Client: The surface my minibinder covers is a mostly helical face of a Tsi6 domain-containing protein from Gammaproteobacteria, mixing acidic, histidine and hydrophobic side chains.

The target is: MTATDRLSLLQYEHLGLDDVAAAEFKVALGELRKLALGDRYEHHAALHLGDIAEAENRQQLDQTKNWGIGFLQGLTCAQTLTEEQVRALRGVFQAAAKRSLARMPG

The starting binder is: SSPRVAGKVERMHEMIDYLRESGAISAKDAEEHKAKVDEIAAELEAAGKSDSDIIFALIPLRRQILAPL

Modelled complex:
Amino acid sequence: MTATDRLSLLQYEHLGLDDVAAAEFKVALGELRKLALGDRYEHHAALHLGDIAEAENRQQLDQTKNWGIGFLQGLTCAQTLTEEQVRALRGVFQAAAKRSLARMPG
Amino acid sequence: SSPRVAGKVERMHEMIDYLRESGAISAKDAEEHKAKVDEIAAELEAAGKSDSDIIFALIPLRRQILAPL
């Protein structure tokens, strides 16, 4: 395990998420890591997943989803990831948003 | 301040302390980040914002701290 990998793992344990958000984030992070996008893309994507997991209402969820959409659009424009990789990442974000939405009243 | 907001501020401070202890940020940056967390939480509490809105407003600050790393 590299020093970068070790620091990245410890950072995710210290995102300050409550227990429910942390549990959802761990599921999403596992899905993200399977994509093997590389440390830089994984780092930024993980921050978005933490934000989505912390949303407490529909307005907050919509806002965190919109930040993630902007990130995905940036990846598409930069062409540093394949369209398949971006699509898979979008699926990870969508699954995280679905979990967060299911937790919300109404 | 409410227990929910105080708890989030403490978790943000713990994150910042972890980054300083691990060498990811300097002691100076850690103190500046903590001061900004405290300032934003206090300003929004004084403005009468809900606990949920205050906690959510700290999310962009977390990103500002972590994204460059």
């Amino acid at each position: 395990m590299t020093a970068t990998d070790r620091l990245s793992l410890l950072q995710y344990e210290h995102l300050g998420l409550d227990d429910v958000a942390a549990a959802e984030f761990k599921v999403a992070l596992g899905e993200l890591r399977k994509l093997a996008l590389g440390d830089r893309y994984e780092h930024h994507a993980a921050l978005h997943l933490g934000d989505i997991a912390e949303a407490e209402n529909r307005q907050q969820l919509d806002q965190t989803k919109n930040w993630g959409i902007g990130f995905l659009q940036g990846l598409t424009c930069a062409q540093t990831l394949t369209e398949e990789q971006v699509r898979a990442l979008r699926g990870v974000f969508q699954a995280a948003a679905k979990r967060s939405l299911a937790r919300m009243p109404g | 301040s409410s227990p929910r907001v105080a708890g989030k501020v403490e978790r943000m401070h713990e994150m910042i302390d972890y980054l300083r202890e691990s060498g990811a940020i300097s002691a100076k940056d850690a103190e500046e980040h903590k001061a900004k967390v405290d300032e934003i939480a206090a300003e929004l509490e004084a403005a009468g914002k809900s606990d949920s809105d205050i906690i959510f407003a700290l999310i962009p600050l977390r990103r500002q701290i972590l994204a460059p790393l």

How do they meet?

Consultant: The structures and outcomes here are all computed, and none is measured. Binder helix 1 runs past target H14 and G16. On binder helix 3, F56, I59 and P60 gather around target W67, while R62 and R63 reach target D51. Each trial mutates the running best and is compared with it.

Client: What does L69Y do at the binder's tail?

Consultant: Predicted affinity is about the same. Leucine only grazes target Q11 and H43, while tyrosine brings a backbone hydrogen bond with target R6, to no evident benefit. The starting design stays.

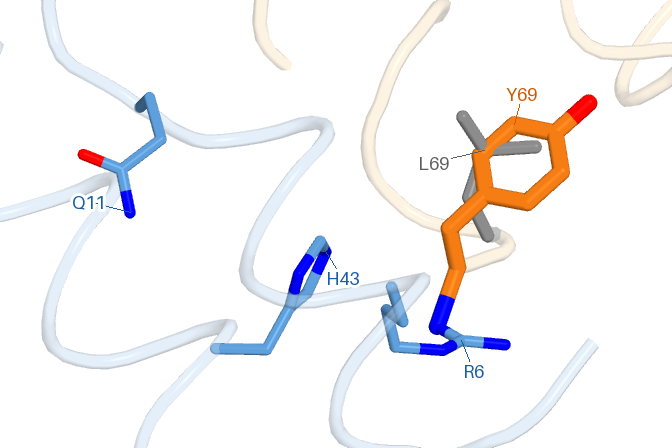
L69Y, with the old side chain gray, the new one orange, and target R6, Q11 and H43 blue. Dashes in these pictures mark polar contacts in a single prediction; the text follows the consensus of the predictions, so the two can differ.

Client: And R62H, on helix 3?

Consultant: It is expected to reduce affinity. Arginine forms salt bridges with target D51 and E54, rests on target L15 and hydrogen-bonds to its backbone. The shorter, mostly neutral histidine loses these interactions, which probably explains the drop.

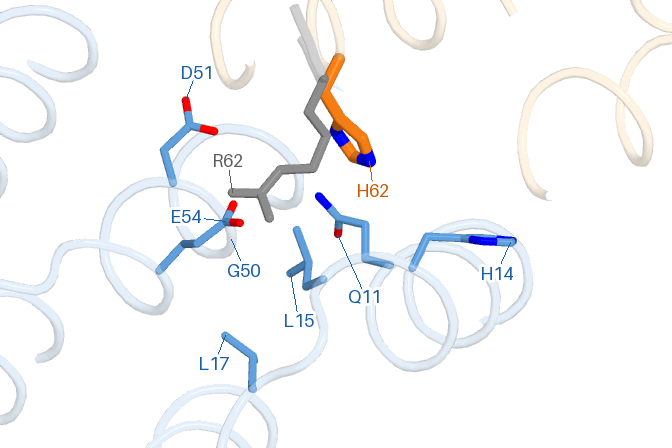
R62H near target L15, D51 and E54.

Client: What about A67K, at the end of that helix?

Consultant: That design is predicted to bind more weakly. Both side chains merely brush target H43 and H44, so the contacts offer no clear reason.

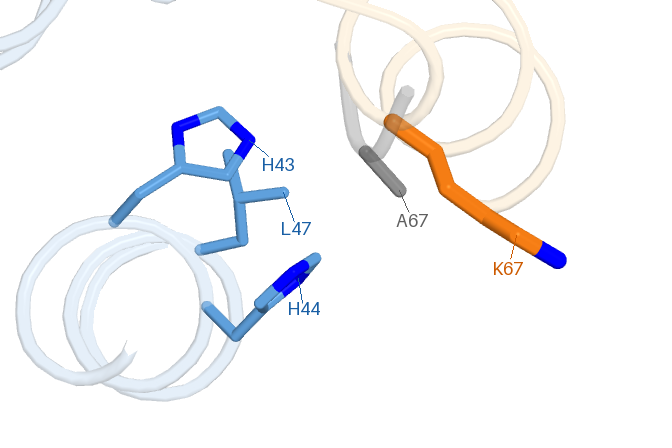
A67K beside target H43, H44 and L47.

Client: How does R11E fare on helix 1?

Consultant: Predicted affinity is lower. The hydrogen bond to the backbone of target G16 disappears, the binder shifts, and its R62 lets go of target L15. A negative charge may be unwelcome near this acidic face.

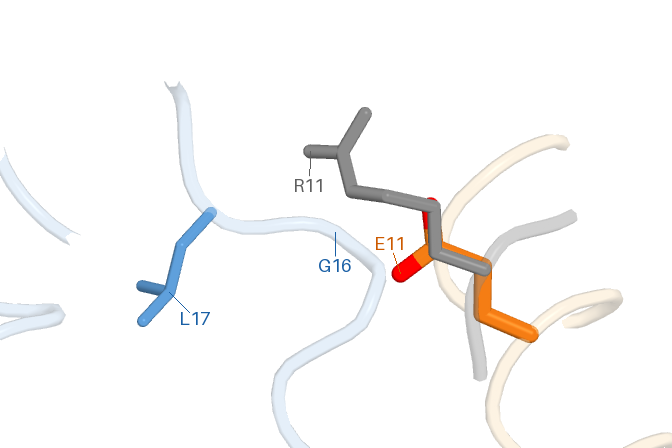
R11E with target G16 and L17.

Client: What happens with L66A, on helix 3?

Consultant: Expected affinity hardly moves. Alanine keeps both the backbone hydrogen bond with target H43 and the contact with target L47, suggesting that leucine's extra bulk adds little.

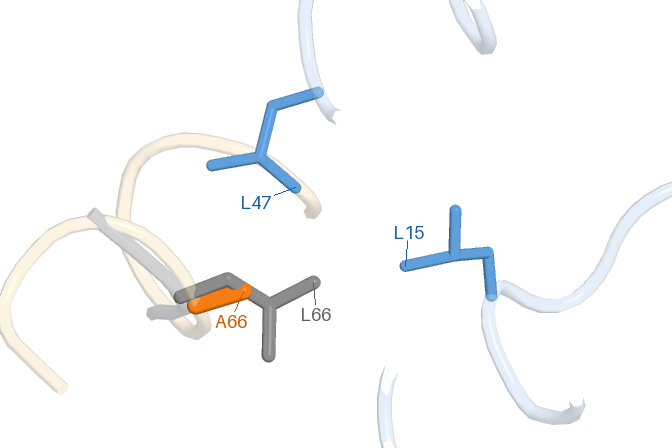
L66A near target L15 and L47.

Client: And R62M?

Consultant: Weaker binding is predicted. Methionine is long but uncharged, and it only skims target H14, giving up the links to target L15, D51 and E54. Taken with histidine, this suggests the site needs arginine's charged, hydrogen-bonding tip.

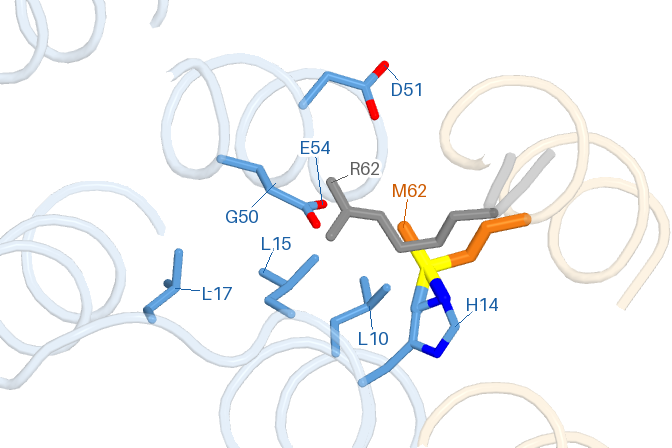
R62M among target H14, L15, D51 and E54.

Client: What about its neighbour, with R63L?

Consultant: This mutation is expected to reduce affinity. Leucine settles against target L47 but loses arginine's salt bridge to target D51 and hydrogen bond to target H48. Hydrophobic contact alone seems a poor substitute.

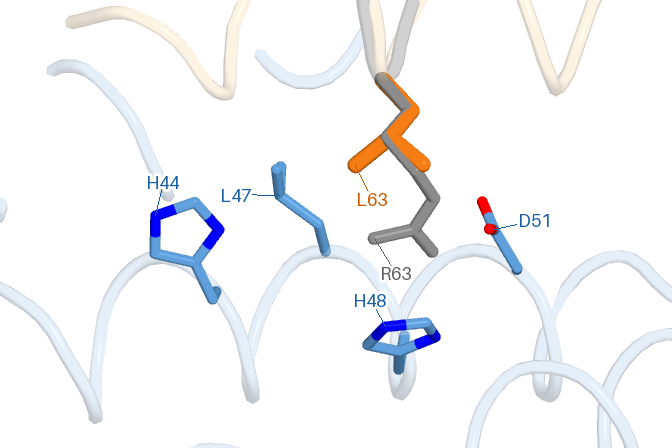
R63L facing target L47, H48 and D51.

Client: What does K8R do on helix 1?

Consultant: It leaves predicted affinity essentially unchanged. Either positive side chain pairs with target E54 and hydrogen-bonds to the backbone of target G16. The starting design remains the running best.

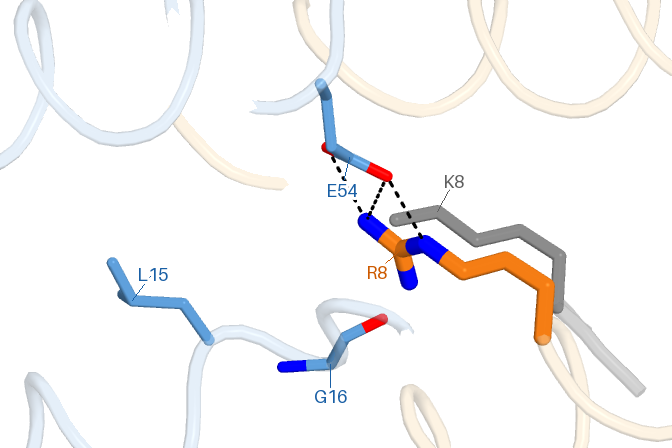
K8R with target L15, G16 and E54.

Client: And L19V, further along that helix?

Consultant: Predicted affinity is higher, so V19 enters the running best. Leucine grazes target Q11, whereas valine has no lasting target contact. Binder R11 also stops resting on target G16, and binder R63 loses its hydrogen bond to target H48. These changes do not explain the gain.

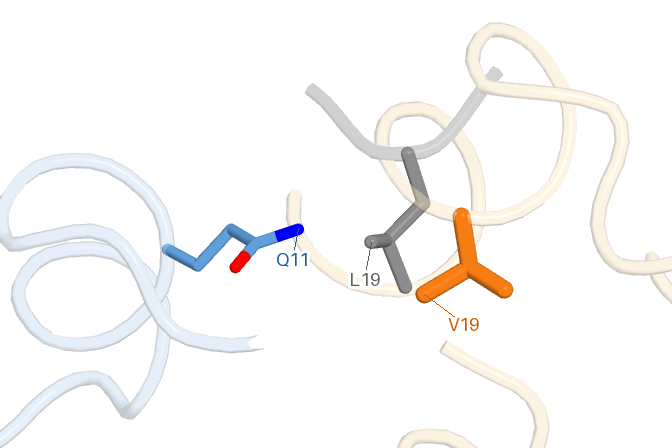
L19V near target Q11.

Client: How does R63V fare in that design?

Consultant: It is predicted to bind far more weakly. Here arginine lies against target L47, H48 and W67 and pairs with target D51, while short, branched valine scarcely reaches L47. Binder Y18 also loses its contact with target H14, and binder R62 its hydrogen bond to target L15. Losing packing and polar bonds together probably accounts for the large drop.

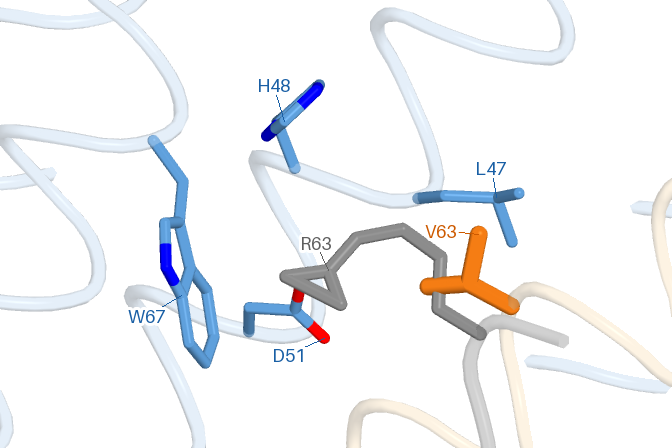
R63V with target L47, H48, D51 and W67.

Client: What about A67N?

Consultant: No real change in affinity is expected, and alanine stays. Its faint contacts with target H43, H44 and L47 give way to an asparagine with no consistent partner, so this side chain appears to contribute little.

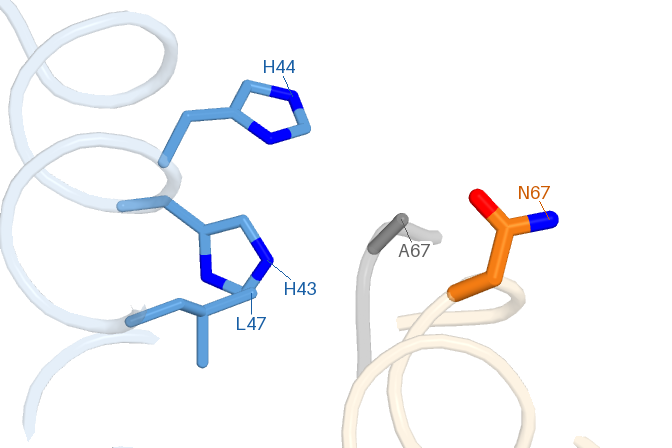
A67N beside target H43, H44 and L47.

Client: And R63H?

Consultant: It is expected to enhance affinity, and H63 joins V19 in the running best. Histidine sits against target L47, H48 and D51, replacing the salt bridge to D51 with a hydrogen bond. Unlike leucine and valine, it keeps a polar link to that aspartate, which may matter more than a full charge. Helix 1 could contribute too, as binder R11 and E14 gain hydrogen bonds with target H14, although binder Y18 loses its contact there.

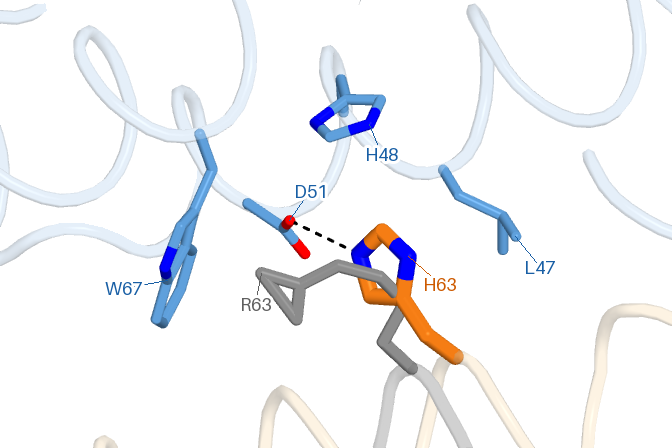
R63H facing target L47, H48, D51 and W67.

Client: What does R11T do now?

Consultant: Predicted affinity holds level, so R11 stays. Threonine drops the hydrogen bond to the backbone of target H14 but still leans on that residue. Arginine thus looks dispensable in this design, and the earlier glutamate result may reflect the added negative charge.

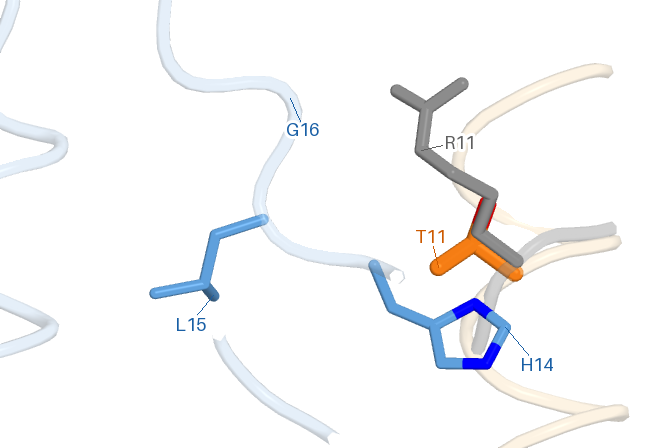
R11T near target H14, L15 and G16.

Client: How about L66N?

Consultant: This design is predicted to bind more tightly and becomes the running best. Leucine touches target L7 and L47 and bonds to target H43 through the backbone. Asparagine keeps the L47 contact and hydrogen-bonds to H43 with its side chain. The backbones of binder A67, P68 and L69 now bond to target R40, replacing links to target H43 and R6. Either the amide's bond or the rearranged tail could supply the gain.

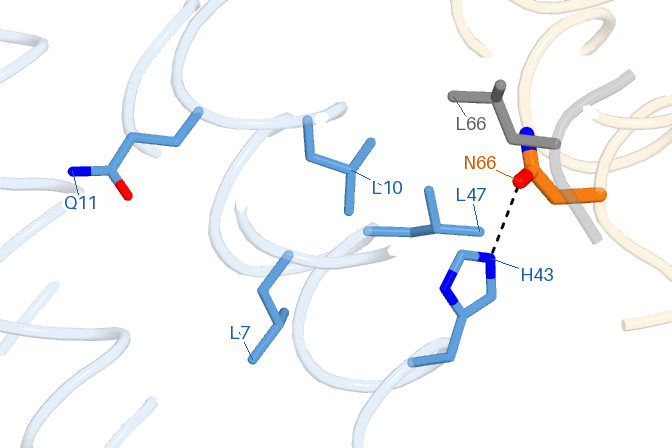
L66N among target L7, H43 and L47.

Client: And S52A, near the start of helix 3?

Consultant: Modelled affinity is much the same, and serine is retained. Alanine loses the hydroxyl's hydrogen bonds to target E56 and Q60 but keeps the backbone bond to Q60. Water may satisfy those polar groups about as well.

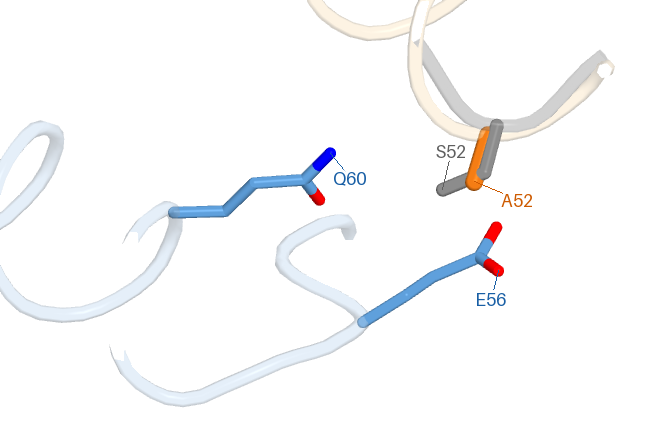
S52A with target E56 and Q60.

Client: What happens with P68W, in the tail?

Consultant: Predicted affinity is far lower. Proline's backbone hydrogen-bonds to target R40, while tryptophan finds no stable contact. Proline's rigid ring may hold the tail in position, though the lost bond alone hardly explains so large a drop.

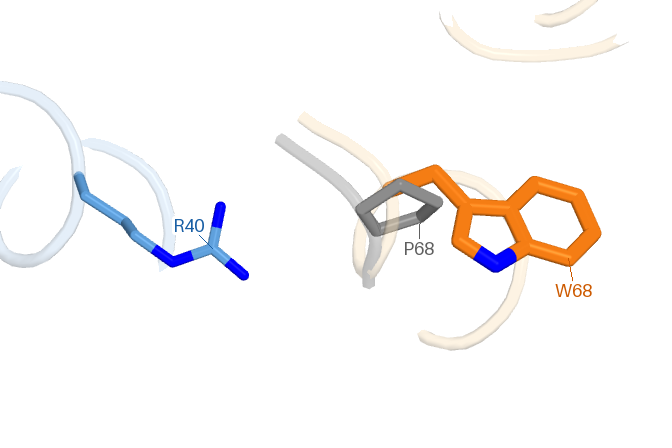
P68W near target R40.

Client: What about I59R, on helix 3?

Consultant: It is predicted to bind about as tightly, so I59 stays. Isoleucine rests on target D51 and W67. Arginine keeps W67 and adds a salt bridge to target E54, but binder H63 loses its packing against D51 and binder R11 against target H14. The gains and losses may cancel.

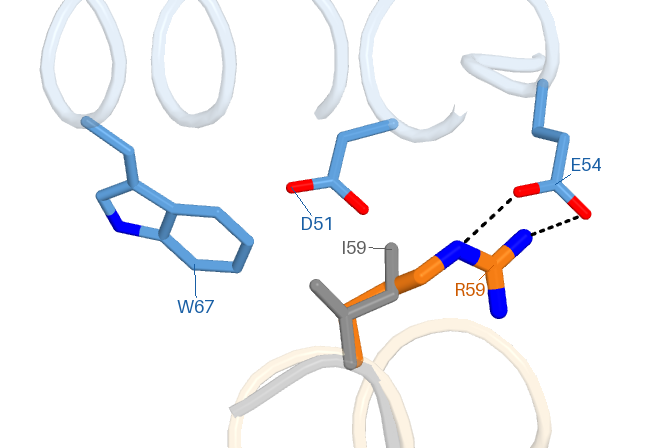
I59R beside target D51, E54 and W67.

Client: And N66M?

Consultant: That is expected to reduce affinity. Methionine lies against target H43 and L47, but its bond to H43 comes from the backbone, and binder P68 and L69 lose their bonds to target R40. As with leucine and alanine, a nonpolar side chain seems to miss what the amide offers.

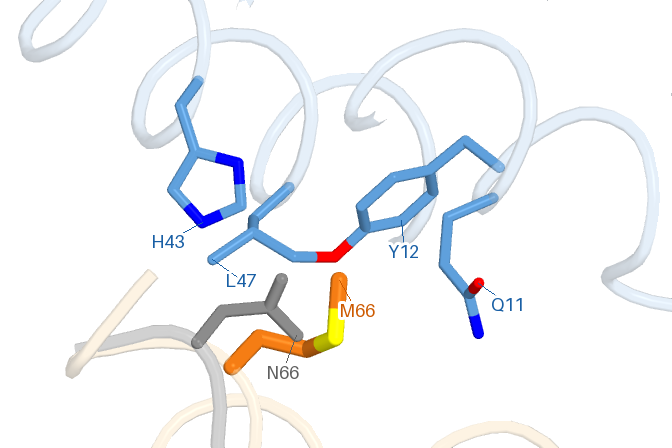
N66M with target Q11, Y12, H43 and L47.

Client: Which design comes out best overall?

Consultant: The one carrying L19V+R63H+L66N. Its predicted affinity is far higher than the starting design's, and its interface is modelled with confidence.

Its sequence is: SSPRVAGKVERMHEMIDYVRESGAISAKDAEEHKAKVDEIAAELEAAGKSDSDIIFALIPLRHQINAPL

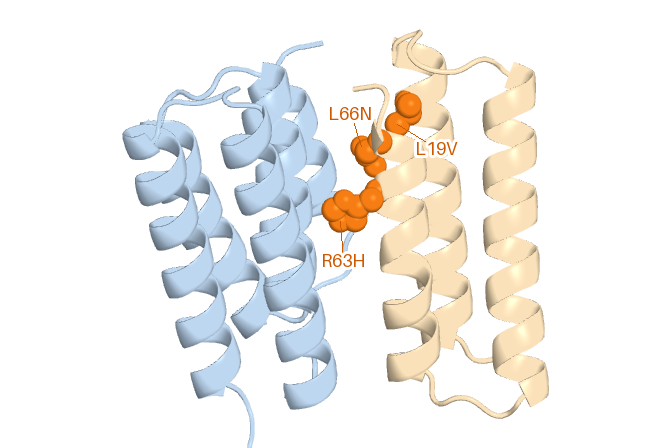
The whole final complex, with the target pale blue, the binder pale orange and the L19V+R63H+L66N side chains as orange spheres.

Client: So what does this target want from a binder?

Consultant: The predictions favor well-placed polar side chains along binder helix 3. Position 62 prefers arginine, spanning target D51 and E54. Position 63 does best with histidine, which combines packing on target L47 and H48 with a hydrogen bond to D51. Position 66 prefers asparagine, bonded to target H43, and proline at 68 suits a tail that meets target R40. Valine is favored over leucine at 19, for unclear reasons. Binder F56 and P60 cover target W67, though no trial tests them.

The predictions tolerate K8R, R11T, S52A, I59R, A67N and L69Y without rewarding them. They argue against histidine or methionine at binder position 62, leucine or especially valine at 63, methionine in place of asparagine at 66, glutamate at 11, lysine at 67 and tryptophan at 68.